The target is an antibiotic biosynthesis monooxygenase from Actinomycetes.

Target sequence: MADNAEPLVLINLFSMPKEVVDRFIDGWENSTAAAKDAKGFRGTRLHRSLDPDAEFPVVNIARWDSVEEWQEAVGRYFSAPAKGDRGPVSAKPGLYTVVHVTPDPRESAVHG

Starting antibody Fv, numbered sequentially along each chain: VH: QITLKESGPTLVKPTQTLTLTCTFSGFSLSDGYVILSWIRQPPGKALEWLASIGLSNFKSYNPSLKSRLTVTKDTSKNQVVLTMTNMDPVDTATYYCARVEKGAFFYWGQGTLVTVSS VL: DIQMTQSPSSLSTSVGDRVTITCRASQDIKKFLAWYQQKPGKAPKLLIYDASTLQSGVASRFSGSGSGTDFTFTISSLQPEDVATYFCQQGSVTPMTFGQGTKLEIK

Predicted starting complex, target first:
Amino acid sequence: MADNAEPLVLINLFSMPKEVVDRFIDGWENSTAAAKDAKGFRGTRLHRSLDPDAEFPVVNIARWDSVEEWQEAVGRYFSAPAKGDRGPVSAKPGLYTVVHVTPDPRESAVHG
Amino acid sequence: QITLKESGPTLVKPTQTLTLTCTFSGFSLSDGYVILSWIRQPPGKALEWLASIGLSNFKSYNPSLKSRLTVTKDTSKNQVVLTMTNMDPVDTATYYCARVEKGAFFYWGQGTLVTVSS
Amino acid sequence: DIQMTQSPSSLSTSVGDRVTITCRASQDIKKFLAWYQQKPGKAPKLLIYDASTLQSGVASRFSGSGSGTDFTFTISSLQPEDVATYFCQQGSVTPMTFGQGTKLEIK
């Protein structure tokens, strides 16, 4: 796998009732505070769907330097909730690398 | 309720390959934050971490044993499998499957004693 | 690898007494230290993680303290059911490593 040019991403798909979305987003910074200290963490971007009826109304995209560092962070900083402790939110995380890039044609222009 | 249970042979001859299965319930490796580990304890001795595996299929191994260990998973069966080659009497131990959270082992199987004897 | 050294290796004391067990790491492990109780023939049971955080369902007489390299485990008032081996474990770096244990008995 050639991934030297692009970072590893964690994409986490959140399913929740519509009425929970705003509260989830409002609490997001507190719920991710521990990850800031993890080696290899390169930040995260939380996304809200433009479709209010979306199956995944909220999606998080986080950047990590390596799978190893991500797995160590999971083992060190996170715990999965016990079954039955979950609120109305469920998550489907996965790790991805870039396998193809179609460049922005406007960014290929040379200024000069 | 989270449970883990180890299964496999209890008696192995020297040089043979040991295969142990951890079957778990109450969670899935696809949850993303789950890491399972294999740990052994020789009679009367300290615990020794062997290997870990999680969602990423990234595997980590105790460096002292790395050439002899393989860990794999079958997410659909809720199973993790440890294979250890070239068994020797010094490998006689109780083998545990455990789940890692916050750098510690929060959930343990009951363990299975594996005796390596000619 | 990080070596974990426990002291004492065994301890015999009376019901009601305060018990103190120490664990020293060969390198700085910050607060990534756990304490376990293990009774004969049973799997270890997590008592404390992050050096001082009591696991859910664990009696309040158990406590832990420390950071860096020096850690202490305390039973404030020993009960008969506390007869067991206790050991520490670091989760700071791979390979995760364990102390050899302290065998606790009642006089």

All structures and outcomes here are computed predictions, and none has been tested by experiment.

## Round 1: VH position 101

VH glutamate 101 to alanine: a better binder, by prediction. The starting design cannot be placed on the target with any confidence, so there are no old contacts to compare. With alanine at this CDR-H3 position, the small side chain rests against Ser79 and Pro81 in a target loop.

A plausible reading is that a methyl group fits beside this loop more easily than a long, charged glutamate, which is costly to remove from water. The variant becomes the incumbent, the best design so far and the base for the next round.

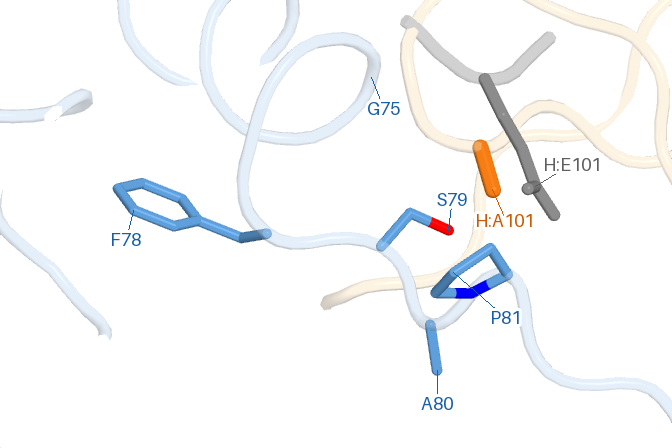
VH glutamate 101 to alanine, with the old side chain in gray, the new one in orange, and target Gly75, Phe78, Ser79, Ala80 and Pro81 in blue. Throughout, dashed lines are the polar contacts of just the one model drawn; the discussion ignores those that don't recur across predictions.

## Round 2: VH positions 55 and 58

VH leucine 55 to proline, together with VH phenylalanine 58 to valine, is predicted to be highly favorable for binding. Both positions lie in CDR-H2. Leu55 only grazes target Pro93 and Gly94, whereas Pro55 sits against Trp70 and Val74 on the target helix. Phe58 touches target Val67, Glu68 and Gln71. Val58 keeps Val67 and Gln71, exchanges Glu68 for Trp70, and hydrogen-bonds to Gln71 through its backbone. Nearby, VH Ser56 gains a hydrogen bond to the backbone of target Leu95.

The compact nonpolar residues probably let the loop settle closer to the hydrophobic patch around target Trp70. This round cannot divide the credit between them, and both are carried forward.

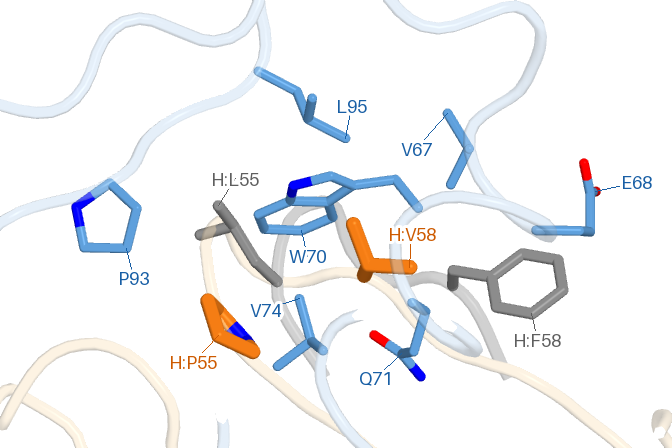
VH leucine 55 to proline and phenylalanine 58 to valine, with target Val67, Glu68, Trp70, Gln71, Val74, Pro93 and Leu95.

## Round 3: VH position 100

Applied to the incumbent, VH valine 100 to isoleucine is binding-neutral in the model. In CDR-H3, Val100 touches target Gly75 and hydrogen-bonds through its backbone to target Ser79. Isoleucine keeps that bond but loses the Gly75 contact. The backbone interaction, which either residue can supply, seems to matter more than the exact side chain. The incumbent keeps valine.

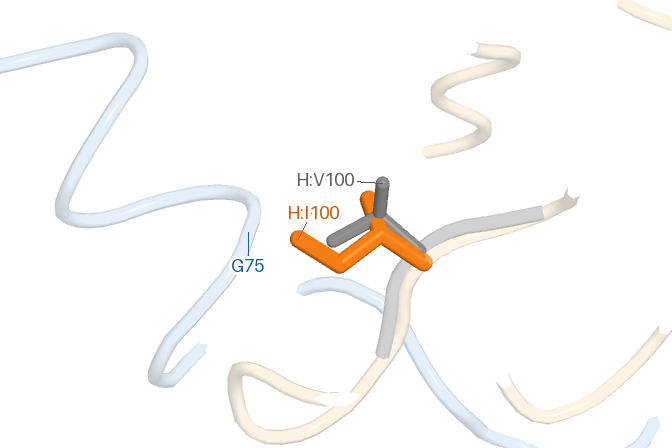
VH valine 100 to isoleucine, beside target Gly75.

## Round 4: VL position 95

In our computational screen, VL proline 95 to asparagine is predicted to strengthen binding. Neither residue makes a lasting contact with the target, but their CDR-L3 neighbors change partners. VL Ser92 gives up a backbone hydrogen bond to target Arg76 and bonds to target Glu72 instead. VL Val93 now lies against Glu72 and also bonds to it through its backbone.

Proline restricts backbone geometry, so replacing it may free the loop to turn its polar groups toward the glutamate. Asn95 joins the incumbent.

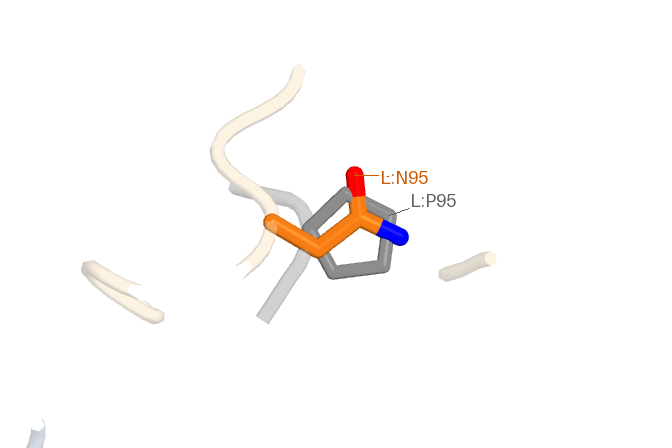
VL proline 95 to asparagine, with no target residue near enough to be drawn.

## Round 5: VH positions 54 and 101

VH glycine 54 to asparagine with VH alanine 101 to histidine: a far worse predicted binder. Locally, both mutations add contacts. Gly54 in CDR-H2 only brushes target Gln71, while Asn54 hydrogen-bonds to it and leans on Trp70. Ala101 touches target Pro81, while His101 also reaches Ala80 and bonds to the Ser79 backbone. Elsewhere, VH Ile2 meets target Ala82, and VH Ser56 bonds to the backbone of target Pro93.

However, VH Pro55 comes away from target Trp70 and Val74, and VH Tyr33 loses its backbone hydrogen bond to target Ser79. The larger side chains may displace contacts worth more than those they add, although neither mutation can be blamed individually. Both are dropped.

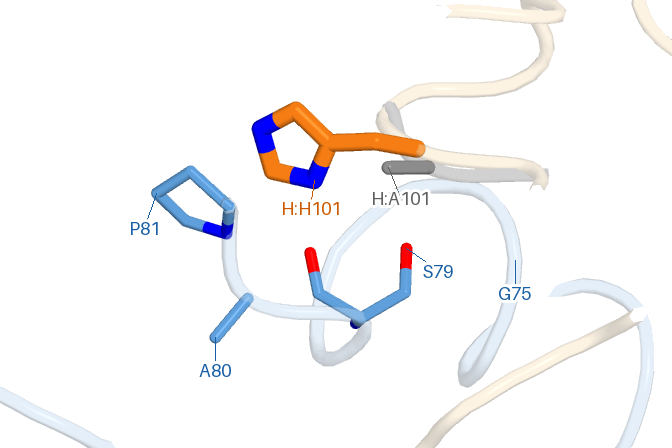
VH alanine 101 to histidine, with target Gly75, Ser79, Ala80 and Pro81.

## Round 6: VH position 55 and VL position 94

VH proline 55 to tyrosine, paired with VL threonine 94 to methionine, is computed to be unfavorable for binding. Tyr55 meets target Pro93 in place of Trp70 and Val74, and VH Ser56 loses both its packing and its hydrogen bond with target Leu95.

In CDR-L3, Thr94 lies against target Gln71 and Glu72 and hydrogen-bonds to the latter. Met94, which has no hydroxyl, touches Glu68 and Gln71 and bonds to Glu72 through its backbone. VL Gly91 also loses its backbone bond to target Arg76. With both loops disturbed, either mutation could contribute, and the incumbent stands.

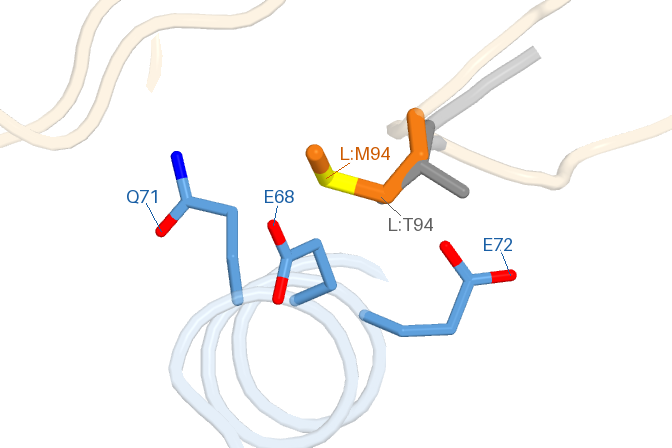
VL threonine 94 to methionine, with target Glu68, Gln71 and Glu72.

## Round 7: VH position 58

Applied to the incumbent, VH valine 58 to proline is expected to disfavor binding. Proline touches the same target residues as valine, namely Val67, Trp70 and Gln71, but the backbone hydrogen bond to Gln71 disappears. Proline has no amide hydrogen and constrains the local backbone, either of which could cost that bond. Nonpolar contact alone appears insufficient here, and Val58 stays.

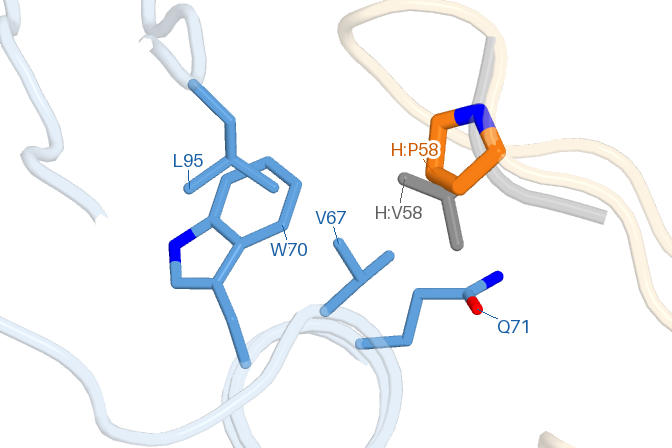
VH valine 58 to proline, with target Val67, Trp70, Gln71 and Leu95.

## Round 8: VL position 32

In our computational screen, VL phenylalanine 32 to tyrosine is predicted to leave binding about the same. Phe32 in CDR-L1 rests against target Arg76 and Tyr77. Tyrosine keeps the Arg76 contact and replaces the packing against Tyr77 with a hydrogen bond. This looks like an even trade, perhaps because the hydroxyl could bond to water just as well. The mutation is not kept.

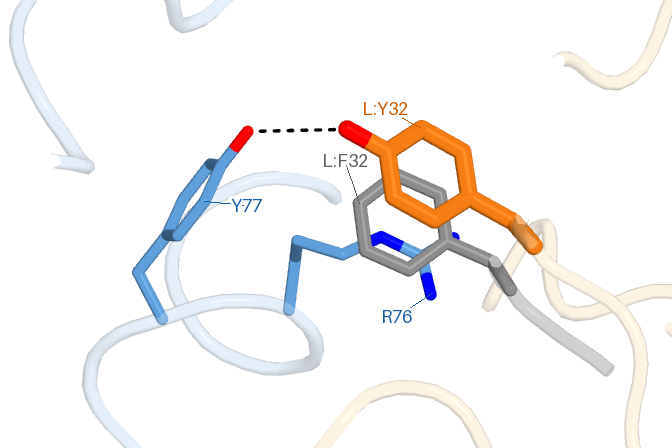
VL phenylalanine 32 to tyrosine, with target Arg76 and Tyr77.

## Round 9: VL position 94

VL threonine 94 to tyrosine: a worse binder in the model. Tyr94 touches target Glu68 and Glu72 but no longer Gln71, and a backbone hydrogen bond to Glu72 replaces the one from the threonine side chain. The losses spread further. VL Ser92 no longer bonds to target Glu72, VL Phe32 parts from target Tyr77, and VH Val58 loses its backbone bond to target Gln71.

Both side chains carry a hydroxyl, but tyrosine holds it at the end of a bulky ring, which probably disturbs how both chains sit on the helix. The incumbent retains Thr94.

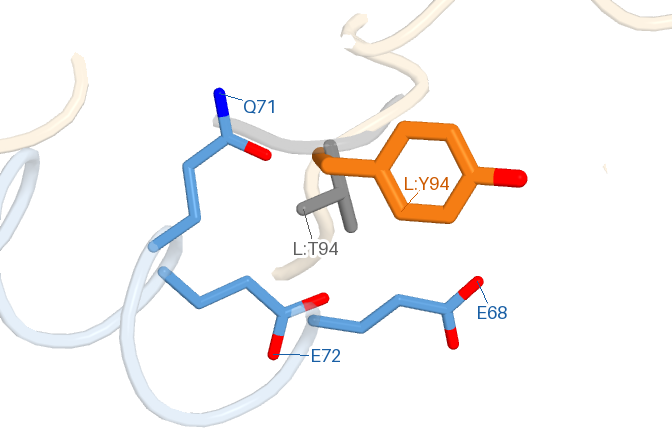
VL threonine 94 to tyrosine, with target Glu68, Gln71 and Glu72.

## Round 10: VH position 31

VH aspartate 31 to tyrosine is predicted to be neutral for binding. Asp31 in CDR-H1 has no persistent partner on the target, while Tyr31 lies against target Lys92. Contact with a flexible lysine, probably at the rim of the interface, may bury too little surface to matter. The incumbent is unchanged.

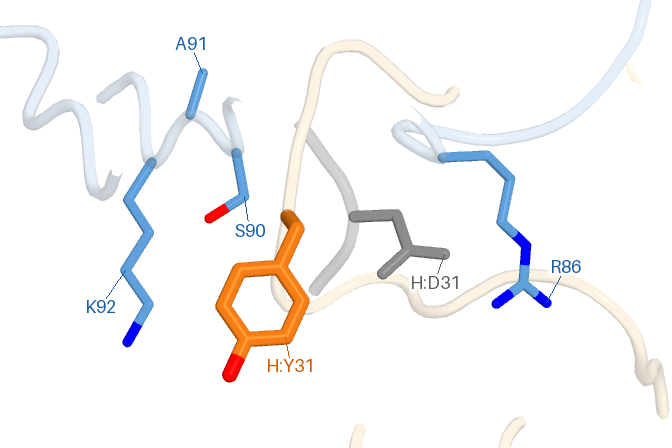
VH aspartate 31 to tyrosine, with target Arg86, Ser90, Ala91 and Lys92.

## Round 11: VH position 107

Applied to the incumbent, VH tyrosine 107 to serine is computed to be binding-neutral. Tyr107 in CDR-H3 rests on target Pro81 and hydrogen-bonds to its backbone, whereas serine makes no consistent contact. VH Tyr33 also loses its backbone bond to target Ser79, while VH Ile2 gains a contact with target Ala82.

The contacts do not readily explain why these losses cost so little. The incumbent keeps Tyr107.

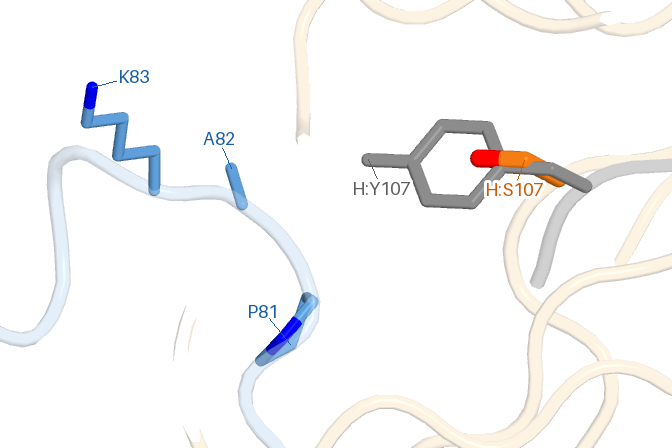
VH tyrosine 107 to serine, with target Pro81, Ala82 and Lys83.

## Round 12: VH position 101

In our computational screen, VH alanine 101 to serine is predicted to leave binding essentially unchanged. Serine preserves the contact with target Pro81 and adds a hydrogen bond to the backbone of target Ser79. That bond may only repay the cost of taking the hydroxyl out of water. Alongside the glutamate of round 1, this suggests that being small and uncharged is what counts here. Ala101 stays.

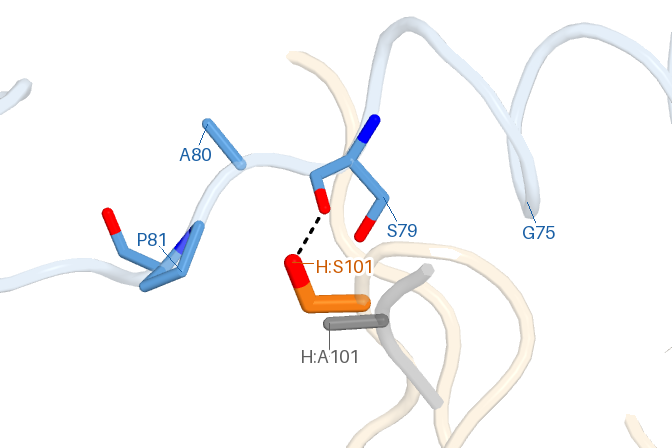
VH alanine 101 to serine, with target Gly75, Ser79, Ala80 and Pro81.

## Round 13: VH position 54 and VL position 92

VH glycine 54 to leucine with VL serine 92 to tyrosine: a worse binder, as modelled. Where glycine hardly reaches target Gln71, Leu54 presses against Trp70, Gln71 and Val74. Tyr92 trades serine's hydrogen bond to target Glu72 for packing and a backbone bond with Arg76.

Elsewhere, VH Asp31 forms a salt bridge with target Lys92, VH Tyr33 meets target Leu10, and VH Ile35 meets target Ser79. Against that, VH Tyr33 loses its hydrogen bond to target Asn12, VH Pro55 leaves target Val74, and VH Ser56 leaves target Trp70. Leucine may crowd its neighbors off the helix, as asparagine may in round 5, but the lost Glu72 bond could also be responsible. Neither mutation is carried forward.

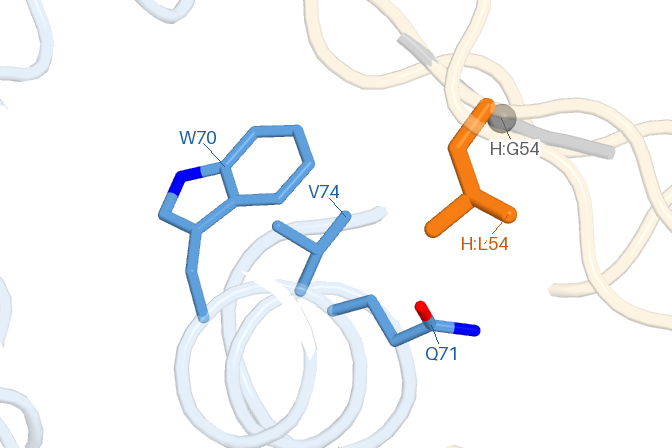
VH glycine 54 to leucine, with target Trp70, Gln71 and Val74.

## Round 14: VH position 55

VH proline 55 to tryptophan is predicted to be unfavorable for binding. Like tyrosine in round 6, tryptophan gives up target Trp70 and Val74 for Pro93, and VH Ser56 loses its hydrogen bond to the backbone of target Leu95. This time the mutation is made alone, which supports the inference that a large aromatic ring cannot occupy proline's place against the helix. Pro55 remains.

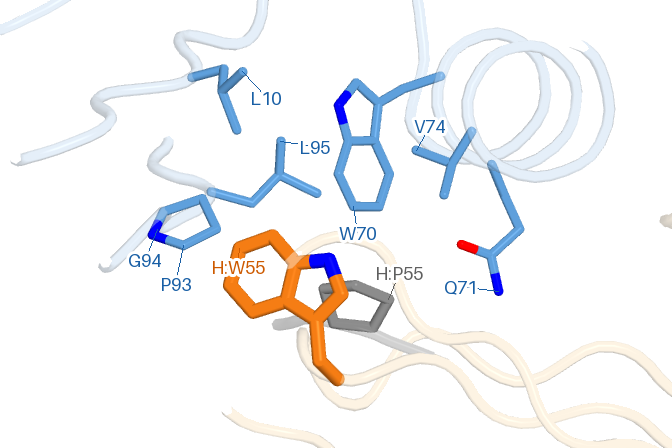
VH proline 55 to tryptophan, with target residues including Trp70, Val74, Pro93 and Leu95.

## Round 15: VL position 32

Applied to the incumbent, VL phenylalanine 32 to leucine is expected to be binding-neutral. Leucine still lies against target Arg76 but no longer touches Tyr77, and VL Gly91 loses its backbone bond to Arg76. Phenylalanine, tyrosine and leucine all contact this arginine and fare alike, so an aromatic ring appears optional. The incumbent keeps Phe32.

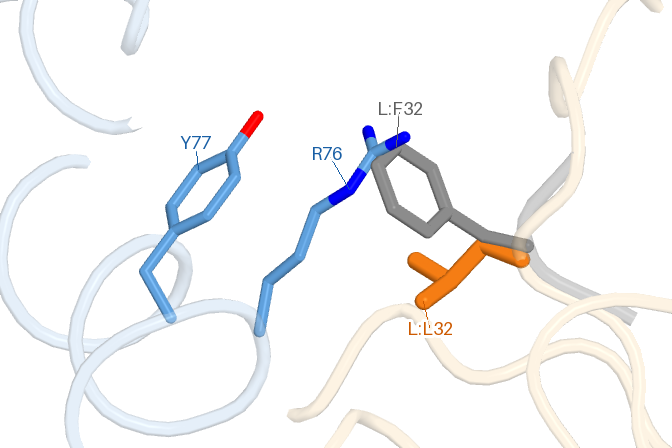
VL phenylalanine 32 to leucine, with target Arg76 and Tyr77.

## The final incumbent

The best design of the series is the one from round 4, carrying VH Pro55, Val58 and Ala101 and VL Asn95. It is predicted to bind far better than the starting design, with moderate confidence in the modelled interface.

Final sequence: VH: QITLKESGPTLVKPTQTLTLTCTFSGFSLSDGYVILSWIRQPPGKALEWLASIGPSNVKSYNPSLKSRLTVTKDTSKNQVVLTMTNMDPVDTATYYCARVAKGAFFYWGQGTLVTVSS VL: DIQMTQSPSSLSTSVGDRVTITCRASQDIKKFLAWYQQKPGKAPKLLIYDASTLQSGVASRFSGSGSGTDFTFTISSLQPEDVATYFCQQGSVTNMTFGQGTKLEIK

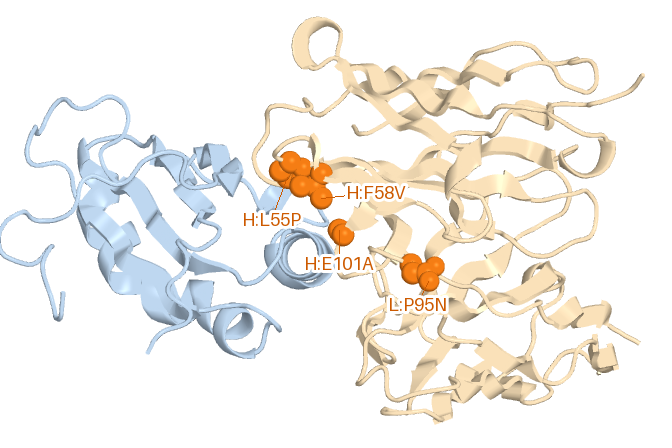
The whole final complex, with the target in pale blue, the binder in pale orange and the side chains that differ from the start as orange spheres.

## What the target wants from a binder

The predictions favor a binder that holds the target helix from Val67 to Phe78 with both chains. Its hydrophobic patch of Val67, Trp70 and Val74 suits compact nonpolar residues: proline at VH 55, and valine at VH 58 with its backbone free to bond to target Gln71. VH Tyr33 and Ser56, neither of which is varied here, touch the same patch and hydrogen-bond to target Asn12 and Leu95, respectively, in the nearby strands.

At target Glu72, the predictions favor short hydroxyl side chains, VL Thr94 and probably Ser92, supported by asparagine in place of proline at VL 95. Target Arg76 accepts an aromatic residue or leucine at VL 32. CDR-H3 holds target Gly75 and Ser79 through backbone hydrogen bonds and does best with alanine or serine at VH 101, beside target Pro81.

The predictions argue against large aromatics at VH 55 and VL 94, proline at VH 58 and glutamate at VH 101. Larger residues at VH 54, histidine at VH 101, tyrosine at VL 92 and methionine at VL 94 are also suspect, though each appears only in a paired mutation. Overall, the predictions favor preserving the close fit on the helix over adding contacts around it.